How does a binder grip a surface where nonpolar side chains, exposed backbone and clusters of acidic residues lie side by side? This site on ElaA from Escherichia coli poses that problem: covering nonpolar groups is favorable, but polar groups stripped of water need new partners. All structures and outcomes here are computed, so each verdict comes from a model rather than an experiment.

Target sequence: MIEWQDLHHSELSVSQLYALLQLRCAVFVVEQNCPYQDIDGDDLTGDNRHILGWKNDELVAYARILKSDDDLEPVVIGRVIVSEALRGEKVGQQLMSKTLETCTHHWPDKPVYLGAQAHLQNFYQSFGFIPVTEVYEEDGIPHIGMAREVIQA

Starting nanobody: QWQLVESGGGLVQAGGSLRLSCTASGFLVGYFPIGWYRQTAGNEREWVAFISHRGITKYADSVKGRFTISRDNAKNTVYLQMNSLKPEDTAVYYCATRLVEHGRLREYWGQGTPVTVSS

The predicted pose of the binder on its target:
């Protein structure tokens, strides 16, 4: 059973911050062999939030939600990780559902953007994201920009 | 891969009008906010106008009532209609947007189109 946390960046303990950065480094820098600045300065600013999924005291799922103080800027989801890829569909669905619940709760009137790995396009489309860019390469991995609009009543 | 191309600049007399175009490739302008900026030599770029993905527009005080920003999604183009031009509107005009890269918003700029307003 995954235990979920939805934390404003100021609510992170040192241990929680270390765990999420360690997981991000392992996945995005080491496993993907991509030497880019994963710790990019956006983890502890603005209204940014972190979604953490725990199993047996191990961080196994994570997503970052960026929102600046600028009311005109959209919400950006990034750094989406499920550490057990063999079960990614179910844990990945839970992660995205929790992440989008947070976005809707805090910013119900803002669109949500993300850059998806292209092979995951259908997964994100199942949550209402649509493609809004052409396919592009990001660090040698095909990506597609996707947006989820707010549906006005 | 993303590209913004400005066009429509040129020489115009004070009191005249000019329409600038900002055409995007690689992404759909209807889903991203687009801004117009201008710059004179030796100065920082100055914000001029903004259109949100929903069509909400905002203008710098110096251009309110004279400039109109609009969007044509079918042509993937944003326009800046500039009326009642003054010599102080002389500048290189740029369009810009923010796109998601490495899980964050990054700024992208066009090459600029020069506008000269003669007195």
């Amino acid at each position: 059973m995954i235990e979920w946390q939805d934390l404003h960046h100021s609510e992170l303990s040192v241990s929680q911050l270390y765990a999420l950065l360690q997981l991000r480094c392992a996945v995005f820098v080491v496993e993907q062999n991509c030497p880019y600045q994963d710790i990019d300065g956006d983890d502890l600013t603005g209204d940014n939030r972190h979604i953490l999924g725990w199993k047996n005291d191990e961080l196994v799922a994570y997503a970052r939600i960026l929102k600046s103080d600028d009311d005109l800027e959209p919400v950006v989801i990034g750094r989406v990780i499920v550490s057990e890829a063999l079960r990614g569909e179910k844990v990945g669905q839970q992660l995205m559902s929790k992440t989008l619940e947070t976005c809707t709760h805090h910013w119900p009137d803002k669109p949500v953007y993300l850059g998806a790995q292209a092979h995951l396009q259908n997964f994100y489309q199942s949550f209402g994201f649509i493609p809004v860019t052409e396919v592009y390469e990001e660090d040698g991995i095909p990506h597609i920009g996707m947006a989820r609009e707010v549906i006005q009543a | 891969q993303w590209q913004l191309v400005e066009s429509g600049g040129g020489l115009v007399q004070a009191g005249g009008s000019l329409r600038l175009s900002c055409t995007a490739s690689g992404f759909l302008v209807g889903y991203f906010p687009i801004g117009w900026y201008r710059q004179t030599a030796g100065n920082e770029r100055e914000w001029v106008a903004f259109i949100s993905h929903r069509g909400i527009t905002k203008y710098a005080d110096s251009v309110k009532g004279r400039f109109t920003i609009s969007r044509d999604n079918a042509k993937n183009t944003v326009y800046l209609q500039m009326n009642s031009l003054k010599p102080e509107d002389t500048a290189v005009y740029y369009c810009a947007t923010r796109l998601v890269e490495h899980g964050r918003l990054r700024e992208y700029w066009g090459q600029g189109t020069p506008v000269t307003v003669s007195s």

Numbering is sequential along each chain, not by an antibody scheme. Each candidate makes swaps in the reference, the best nanobody so far.

## Candidate 1

What follows from L28→K/H53→Q/H102→Q, a swap in each binding loop (CDR)?

Prediction: Binding is expected to stay about the same. K28 keeps leucine's backbone pairing with target V132. Q53 loses the hydrogen bond to target E149 but reaches V150 and Q152, while Q102 preserves histidine's hydrogen bonds with less packing.

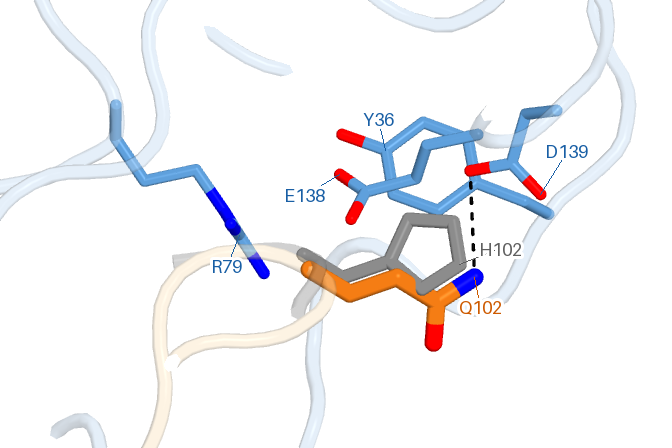
H102→Q beside target Y36, R79, E138 and D139, with the old side chain gray, the new orange and target residues blue. In every panel, a dashed line is a polar contact in that particular model; only those that persist from model to model count as bonds in the text.

## Candidate 2

How does R98→K/H102→Q fare in CDR3?

Prediction: The modelled effect is neutral. Lysine, also positive, maintains the salt bridge to target E73. Q102 loses contact with target D139, but its backbone still bonds to R79 and E138.

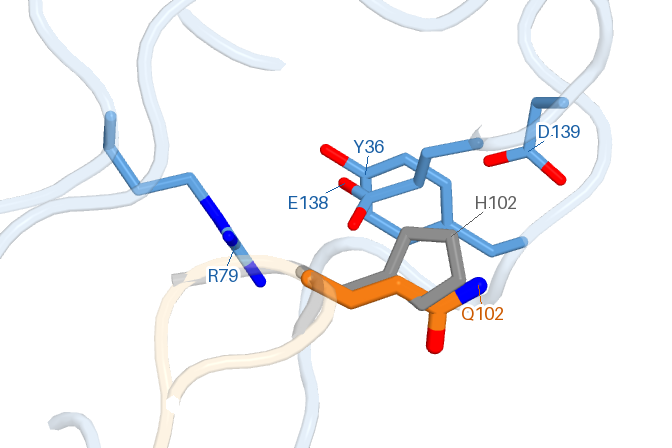
H102→Q with target Y36, R79, E138 and D139.

## Candidate 3

What about the neighboring CDR3 swaps H102→Y/G103→D?

Prediction: This candidate is far less likely to bind, by the model. Y102 leaves target Y36 and D139 for target F28, Q32 and H143, suggesting that the larger ring does not fit histidine's place. D103 forms a salt bridge with target R79, yet the pair still loses.

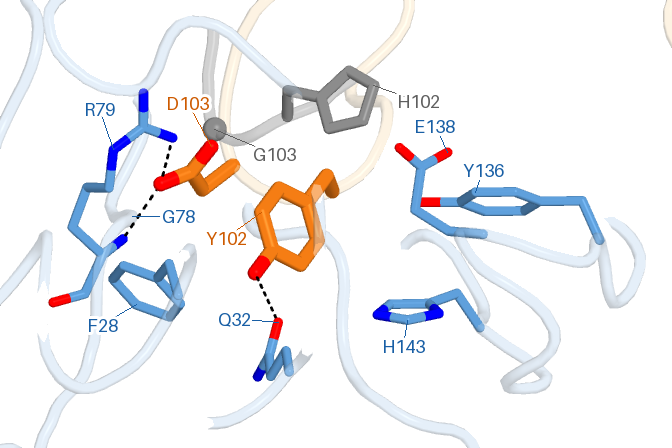
H102→Y/G103→D among target F28, Q32, R79, E138 and H143.

## Candidate 4

What does F50→L/H53→R/R104→N do across CDR2 and CDR3?

Prediction: Little change in binding is expected. L50 still rests against target L72, and R53 turns a hydrogen bond with target E149 into a salt bridge. N104 gives up the salt bridge to target D42 but hydrogen-bonds to D40 and D42, so gains and losses may cancel.

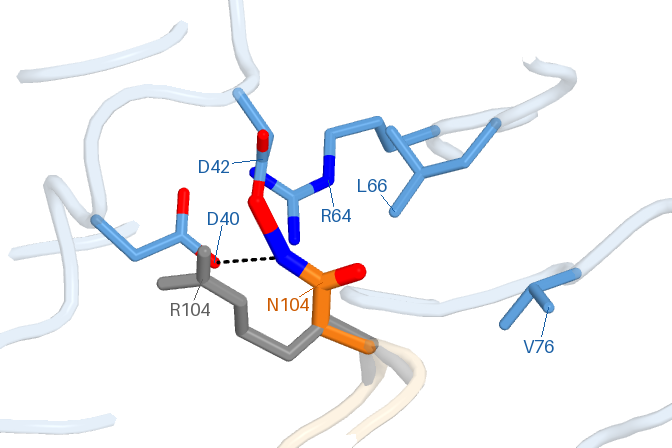
R104→N near target D40, D42 and L66.

## Candidate 5

How does L28→K/G103→D, in CDR1 and CDR3, compare?

Prediction: It is predicted to bind slightly better and becomes the reference. Glycine's backbone bond to target R64 gives way to an aspartate that meets target G78 and engages both the charge and backbone of R79. K28 adds a hydrogen bond to the target's P131 backbone. Either swap could supply the gain.

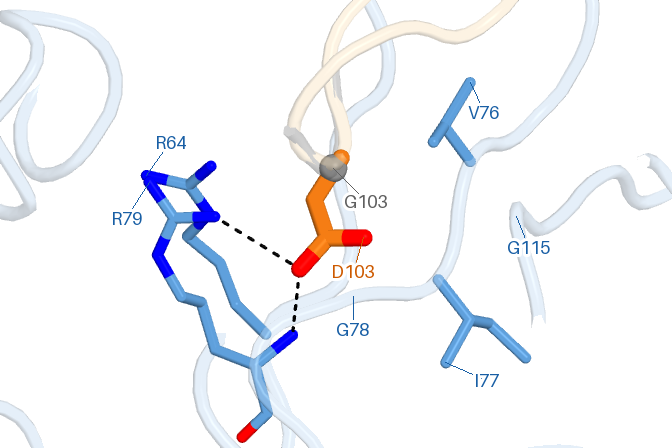
G103→D beside target R64, G78 and R79.

## Candidate 6

What happens with R54→G in CDR2 and H102→Y in CDR3?

Prediction: The predicted effect is strongly negative, and the binder cannot be placed reliably. R54 only grazed target D109, whereas H102 nestled against target Y36, E138 and D139. Together with candidate 3, this casts suspicion on the tyrosine.

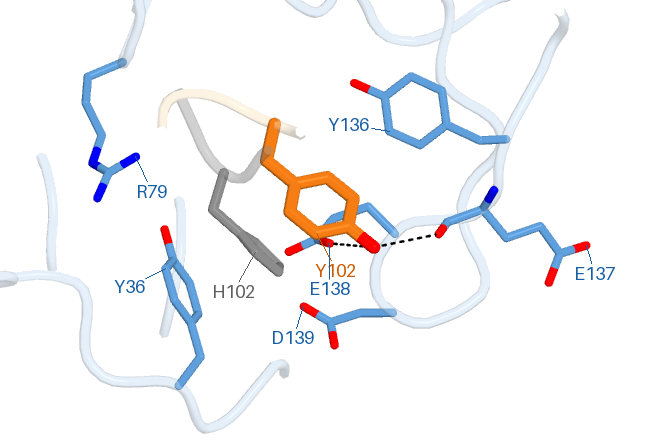
H102→Y with target Y36, R79, E138 and D139.

## Candidate 7

How does CDR3 respond to H102→Y/R104→H?

Prediction: These swaps are expected to hurt greatly, leaving no trustworthy pose. Mostly neutral histidine is a poor substitute for R104's salt bridges to target D40 and D42, although the recurring Y102 could account for the drop.

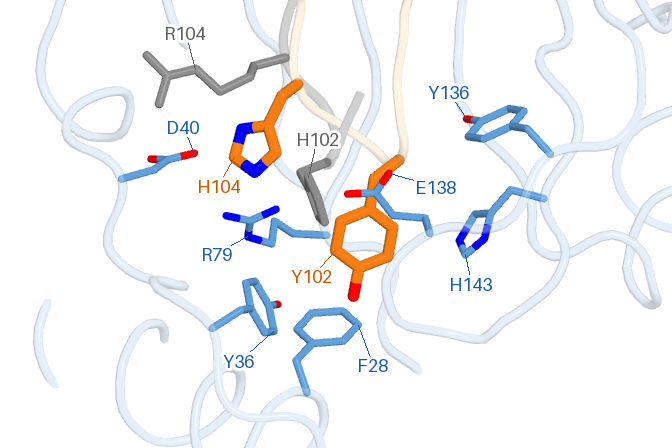
H102→Y/R104→H among target Y36, D40, R79 and E138.

## Candidate 8

What comes of F50→Y/H53→Q/H102→Q in CDR2 and CDR3?

Prediction: Modelled binding holds level. Y50 keeps an aromatic ring against target L72, while Q53 eases away from target P111. Q102 retains histidine's hydrogen bonds, which may explain why its reduced packing is tolerated.

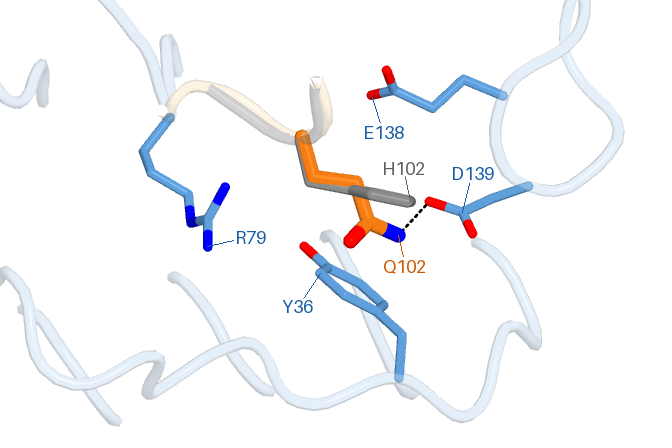
H102→Q near target Y36, R79, E138 and D139.

## Candidate 9

Where does F32→H/R98→K/D103→G, in CDR1 and CDR3, rank?

Prediction: It is about as likely to bind as the reference, by the model. H32 still lies against target Y113 and V132, and K98 pairs with target E73. G103 trades the target R79 salt bridge for a backbone bond to R64, so that bridge appears dispensable.

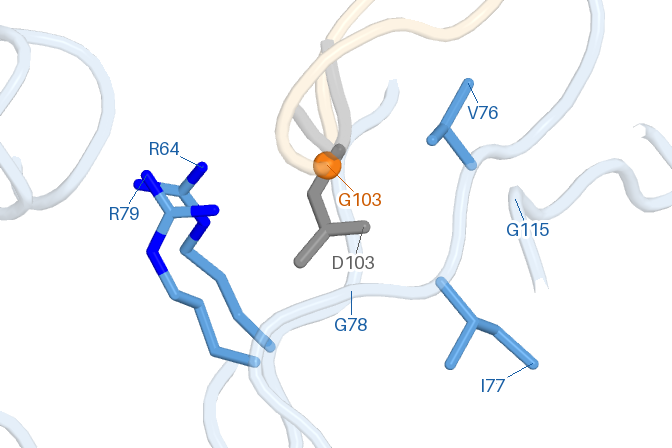
D103→G beside target R64, G78 and R79.

## Candidate 10

What if Y31→W/L105→V enlarges a CDR1 ring and shortens a CDR3 side chain?

Prediction: Much worse binding is predicted, with no dependable pose. Y31 fitted against target I130, V132 and E149, and L105 against target E73, P74 and V76. Tryptophan may crowd its patch or valine may fall short, but the effects cannot be separated.

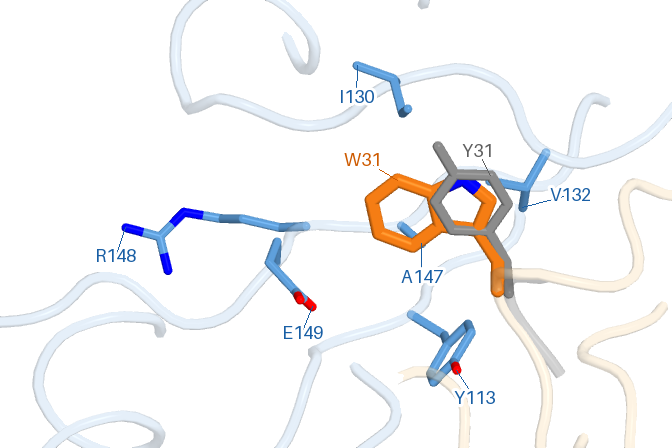
Y31→W among target Y113, I130, V132 and E149.

## Candidate 11

How does F32→K/V100→M/R104→Y fare across CDR1 and CDR3?

Prediction: The model finds binding far less likely and settles on no clear arrangement. F32 and V100 covered target Y113 and the valines V132 and V76, where a charge or a longer chain may fit poorly. Y104 also removes a positive charge facing target D40 and D42.

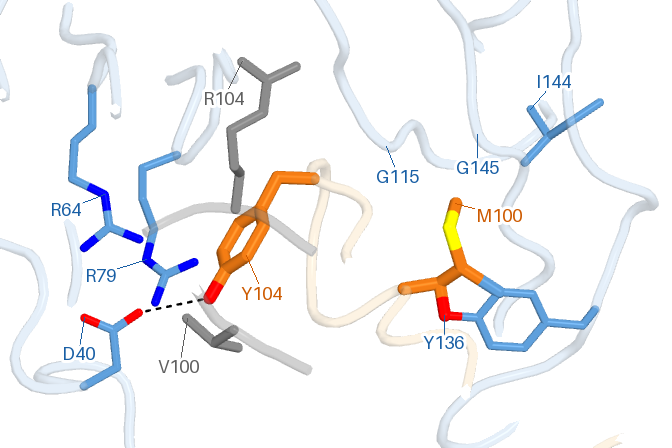
R104→Y/V100→M near target D40, R64, R79 and G115, with the old binder overlaid on the new pose.

## Candidate 12

What does Y31→H/L105→Y do in CDR1 and CDR3?

Prediction: No real shift in binding is expected. H31 loses target I130 and Y113 but keeps V132 and hydrogen-bonds to E149. Y105 still covers target E73 and V76 and bonds to the P74 backbone, so this position seems to have room for a ring.

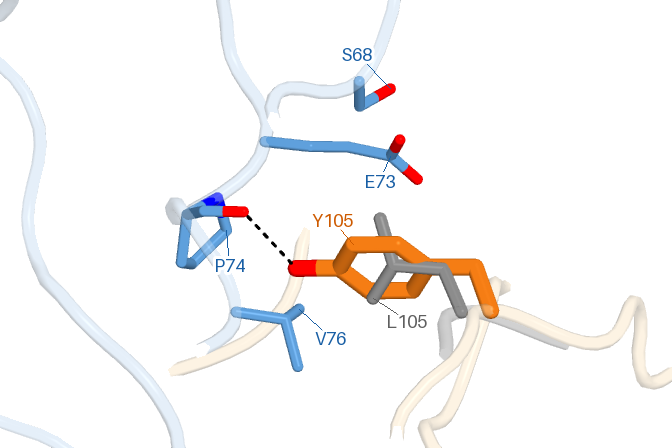
L105→Y with target S68, E73, P74 and V76.

## Candidate 13

What follows from F32→H/R54→Q/K58→R in CDR1 and CDR2?

Prediction: The computed effect is negligible. H32 holds target V132 but loses Y113. Position 54 stays at the fringe, and R58 leans on target L72 as lysine did.

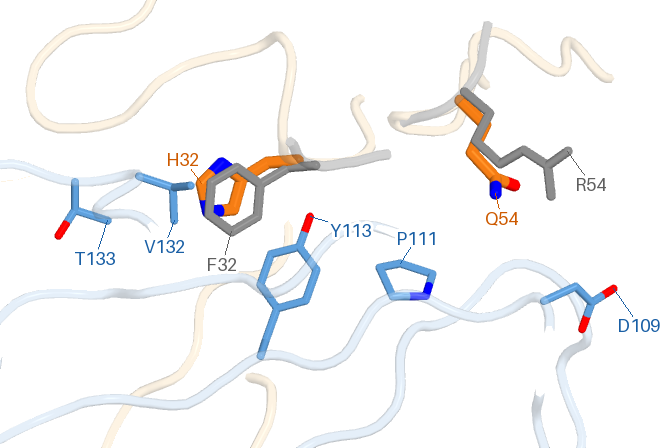
F32→H/R54→Q near target D109, P111, Y113 and V132.

## Candidate 14

How does S52→R/H53→Q/R98→K, in CDR2 and CDR3, compare?

Prediction: The predicted effect is positive, making this the reference. Serine had no steady partner, but the longer R52 forms a salt bridge with target D71, despite the like charge of nearby K110. Q53 exchanges contact with target P111 for a hydrogen bond to Y113, and K98 keeps target E73. The new bridge is a plausible cause, though it is not tested alone.

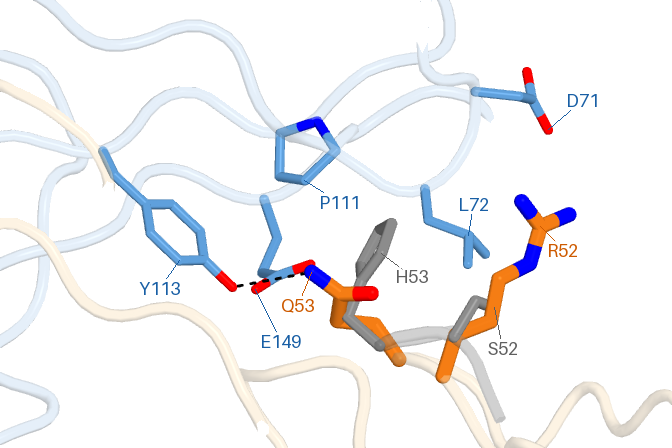
S52→R/H53→Q among target D71, L72, P111 and Y113.

## Candidate 15

What happens with P33→V/H102→Q in CDR1 and CDR3?

Prediction: The pair is expected to help and is carried into the reference. V33, like proline, only brushes target L72. Q102 keeps the hydrogen bonds to target R79, E138 and D139 while shedding packing against Y36 and D139. These contacts do not explain the gain.

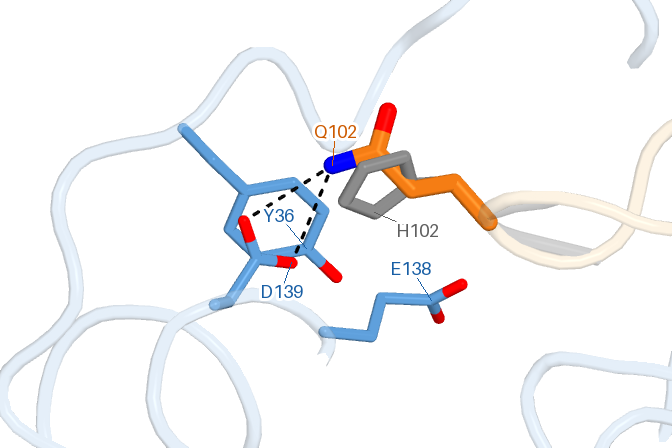
H102→Q beside target Y36, E138 and D139.

## Candidate 16

Where does K28→L/F32→H/R54→Q, in CDR1 and CDR2, rank?

Prediction: It is predicted to bind about equally well. L28 retains the pairing with target V132, as suits a bond between backbones. H32 preserves the ring contacts with target Y113 and V132, and Q54 replaces packing against target V150 with a hydrogen bond to its backbone.

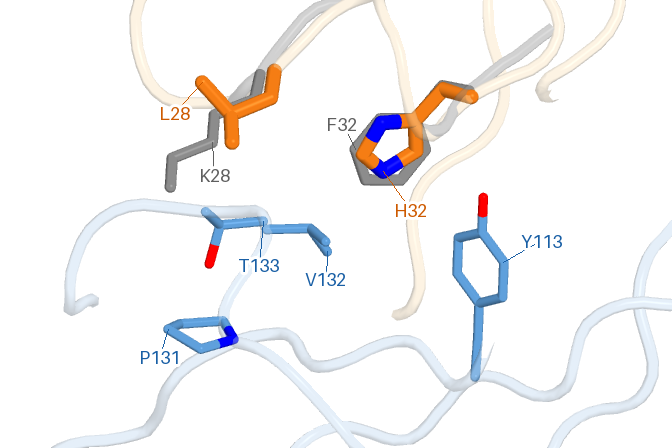
K28→L/F32→H with target Y113, P131, V132 and T133.

## Candidate 17

What comes of Y31→H/D103→V/L105→H in CDR1 and CDR3?

Prediction: Binding becomes much less likely in the model, and the pose is uncertain. V103 cannot reproduce aspartate's pairing with target R79, and H105 brings polarity where leucine covered target P74 and V76. H31 was tolerated in candidate 12, making the CDR3 swaps the likelier culprits.

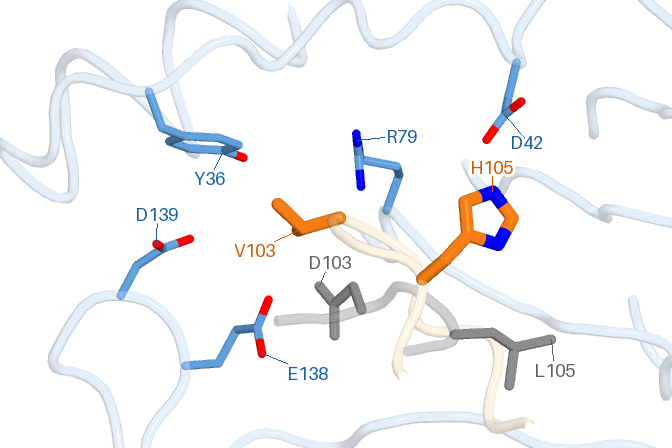
D103→V/L105→H near target Y36, D42 and R79, with the old binder overlaid on the new pose.

## Candidate 18

How does Q53→R/Q102→H fare in CDR2 and CDR3?

Prediction: Expected binding is essentially unchanged. R53 trades the hydrogen bond with target Y113 for a salt bridge to E149, and H102 regains packing against target Y36 and D139. Both positions seem to accept either arrangement.

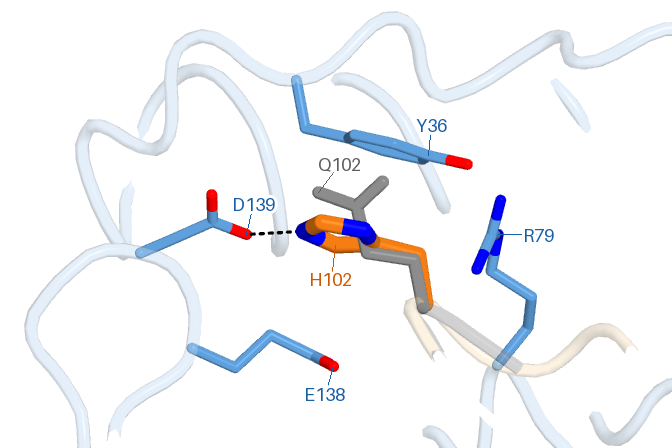
Q102→H with target Y36, R79, E138 and D139.

## What the target wants

The best design is candidate 15, predicted to bind far better than the start, with a confidently modelled interface. It carries L28→K/P33→V/S52→R/H53→Q/R98→K/H102→Q/G103→D.

Final sequence: QWQLVESGGGLVQAGGSLRLSCTASGFKVGYFVIGWYRQTAGNEREWVAFIRQRGITKYADSVKGRFTISRDNAKNTVYLQMNSLKPEDTAVYYCATKLVEQDRLREYWGQGTPVTVSS

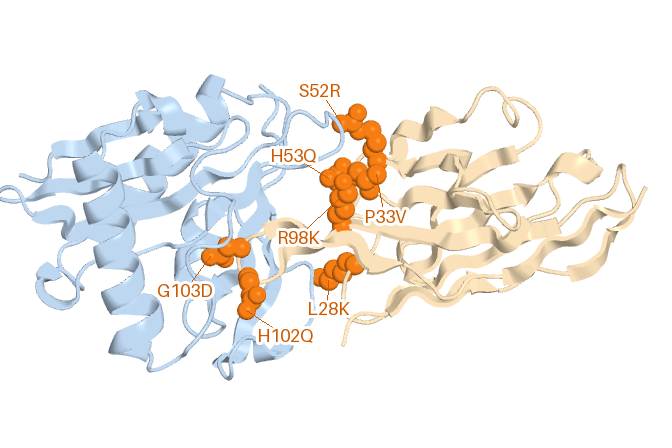
The final complex, with the target pale blue, the binder pale orange and side chains that differ from the start as orange spheres.

In CDR1, the predictions favor backbone pairing from binder positions 26 and 28 to target E134 and V132, with single rings at 31 and 32 over the target's Y113 and V132 patch. In CDR3, they favor keeping V100 and either leucine or tyrosine at 105 against target V76.

Around this packing, they favor positive binder residues facing acidic target loops: R52 at D71, lysine or arginine at 98 opposite E73, and R104 at D42, where asparagine is also tolerated. Binder position 102 suits glutamine or histidine beside target E138 and D139, and 103 suits aspartate or glycine. Binder positions 50, 53, 54 and 58 are fairly permissive.

The clearest thing to avoid is tyrosine at binder position 102, since every candidate carrying it is predicted to bind far worse. The binder's W31, K32, M100, V103, H104, Y104, V105 and H105 also warrant caution, though each appears only alongside other swaps.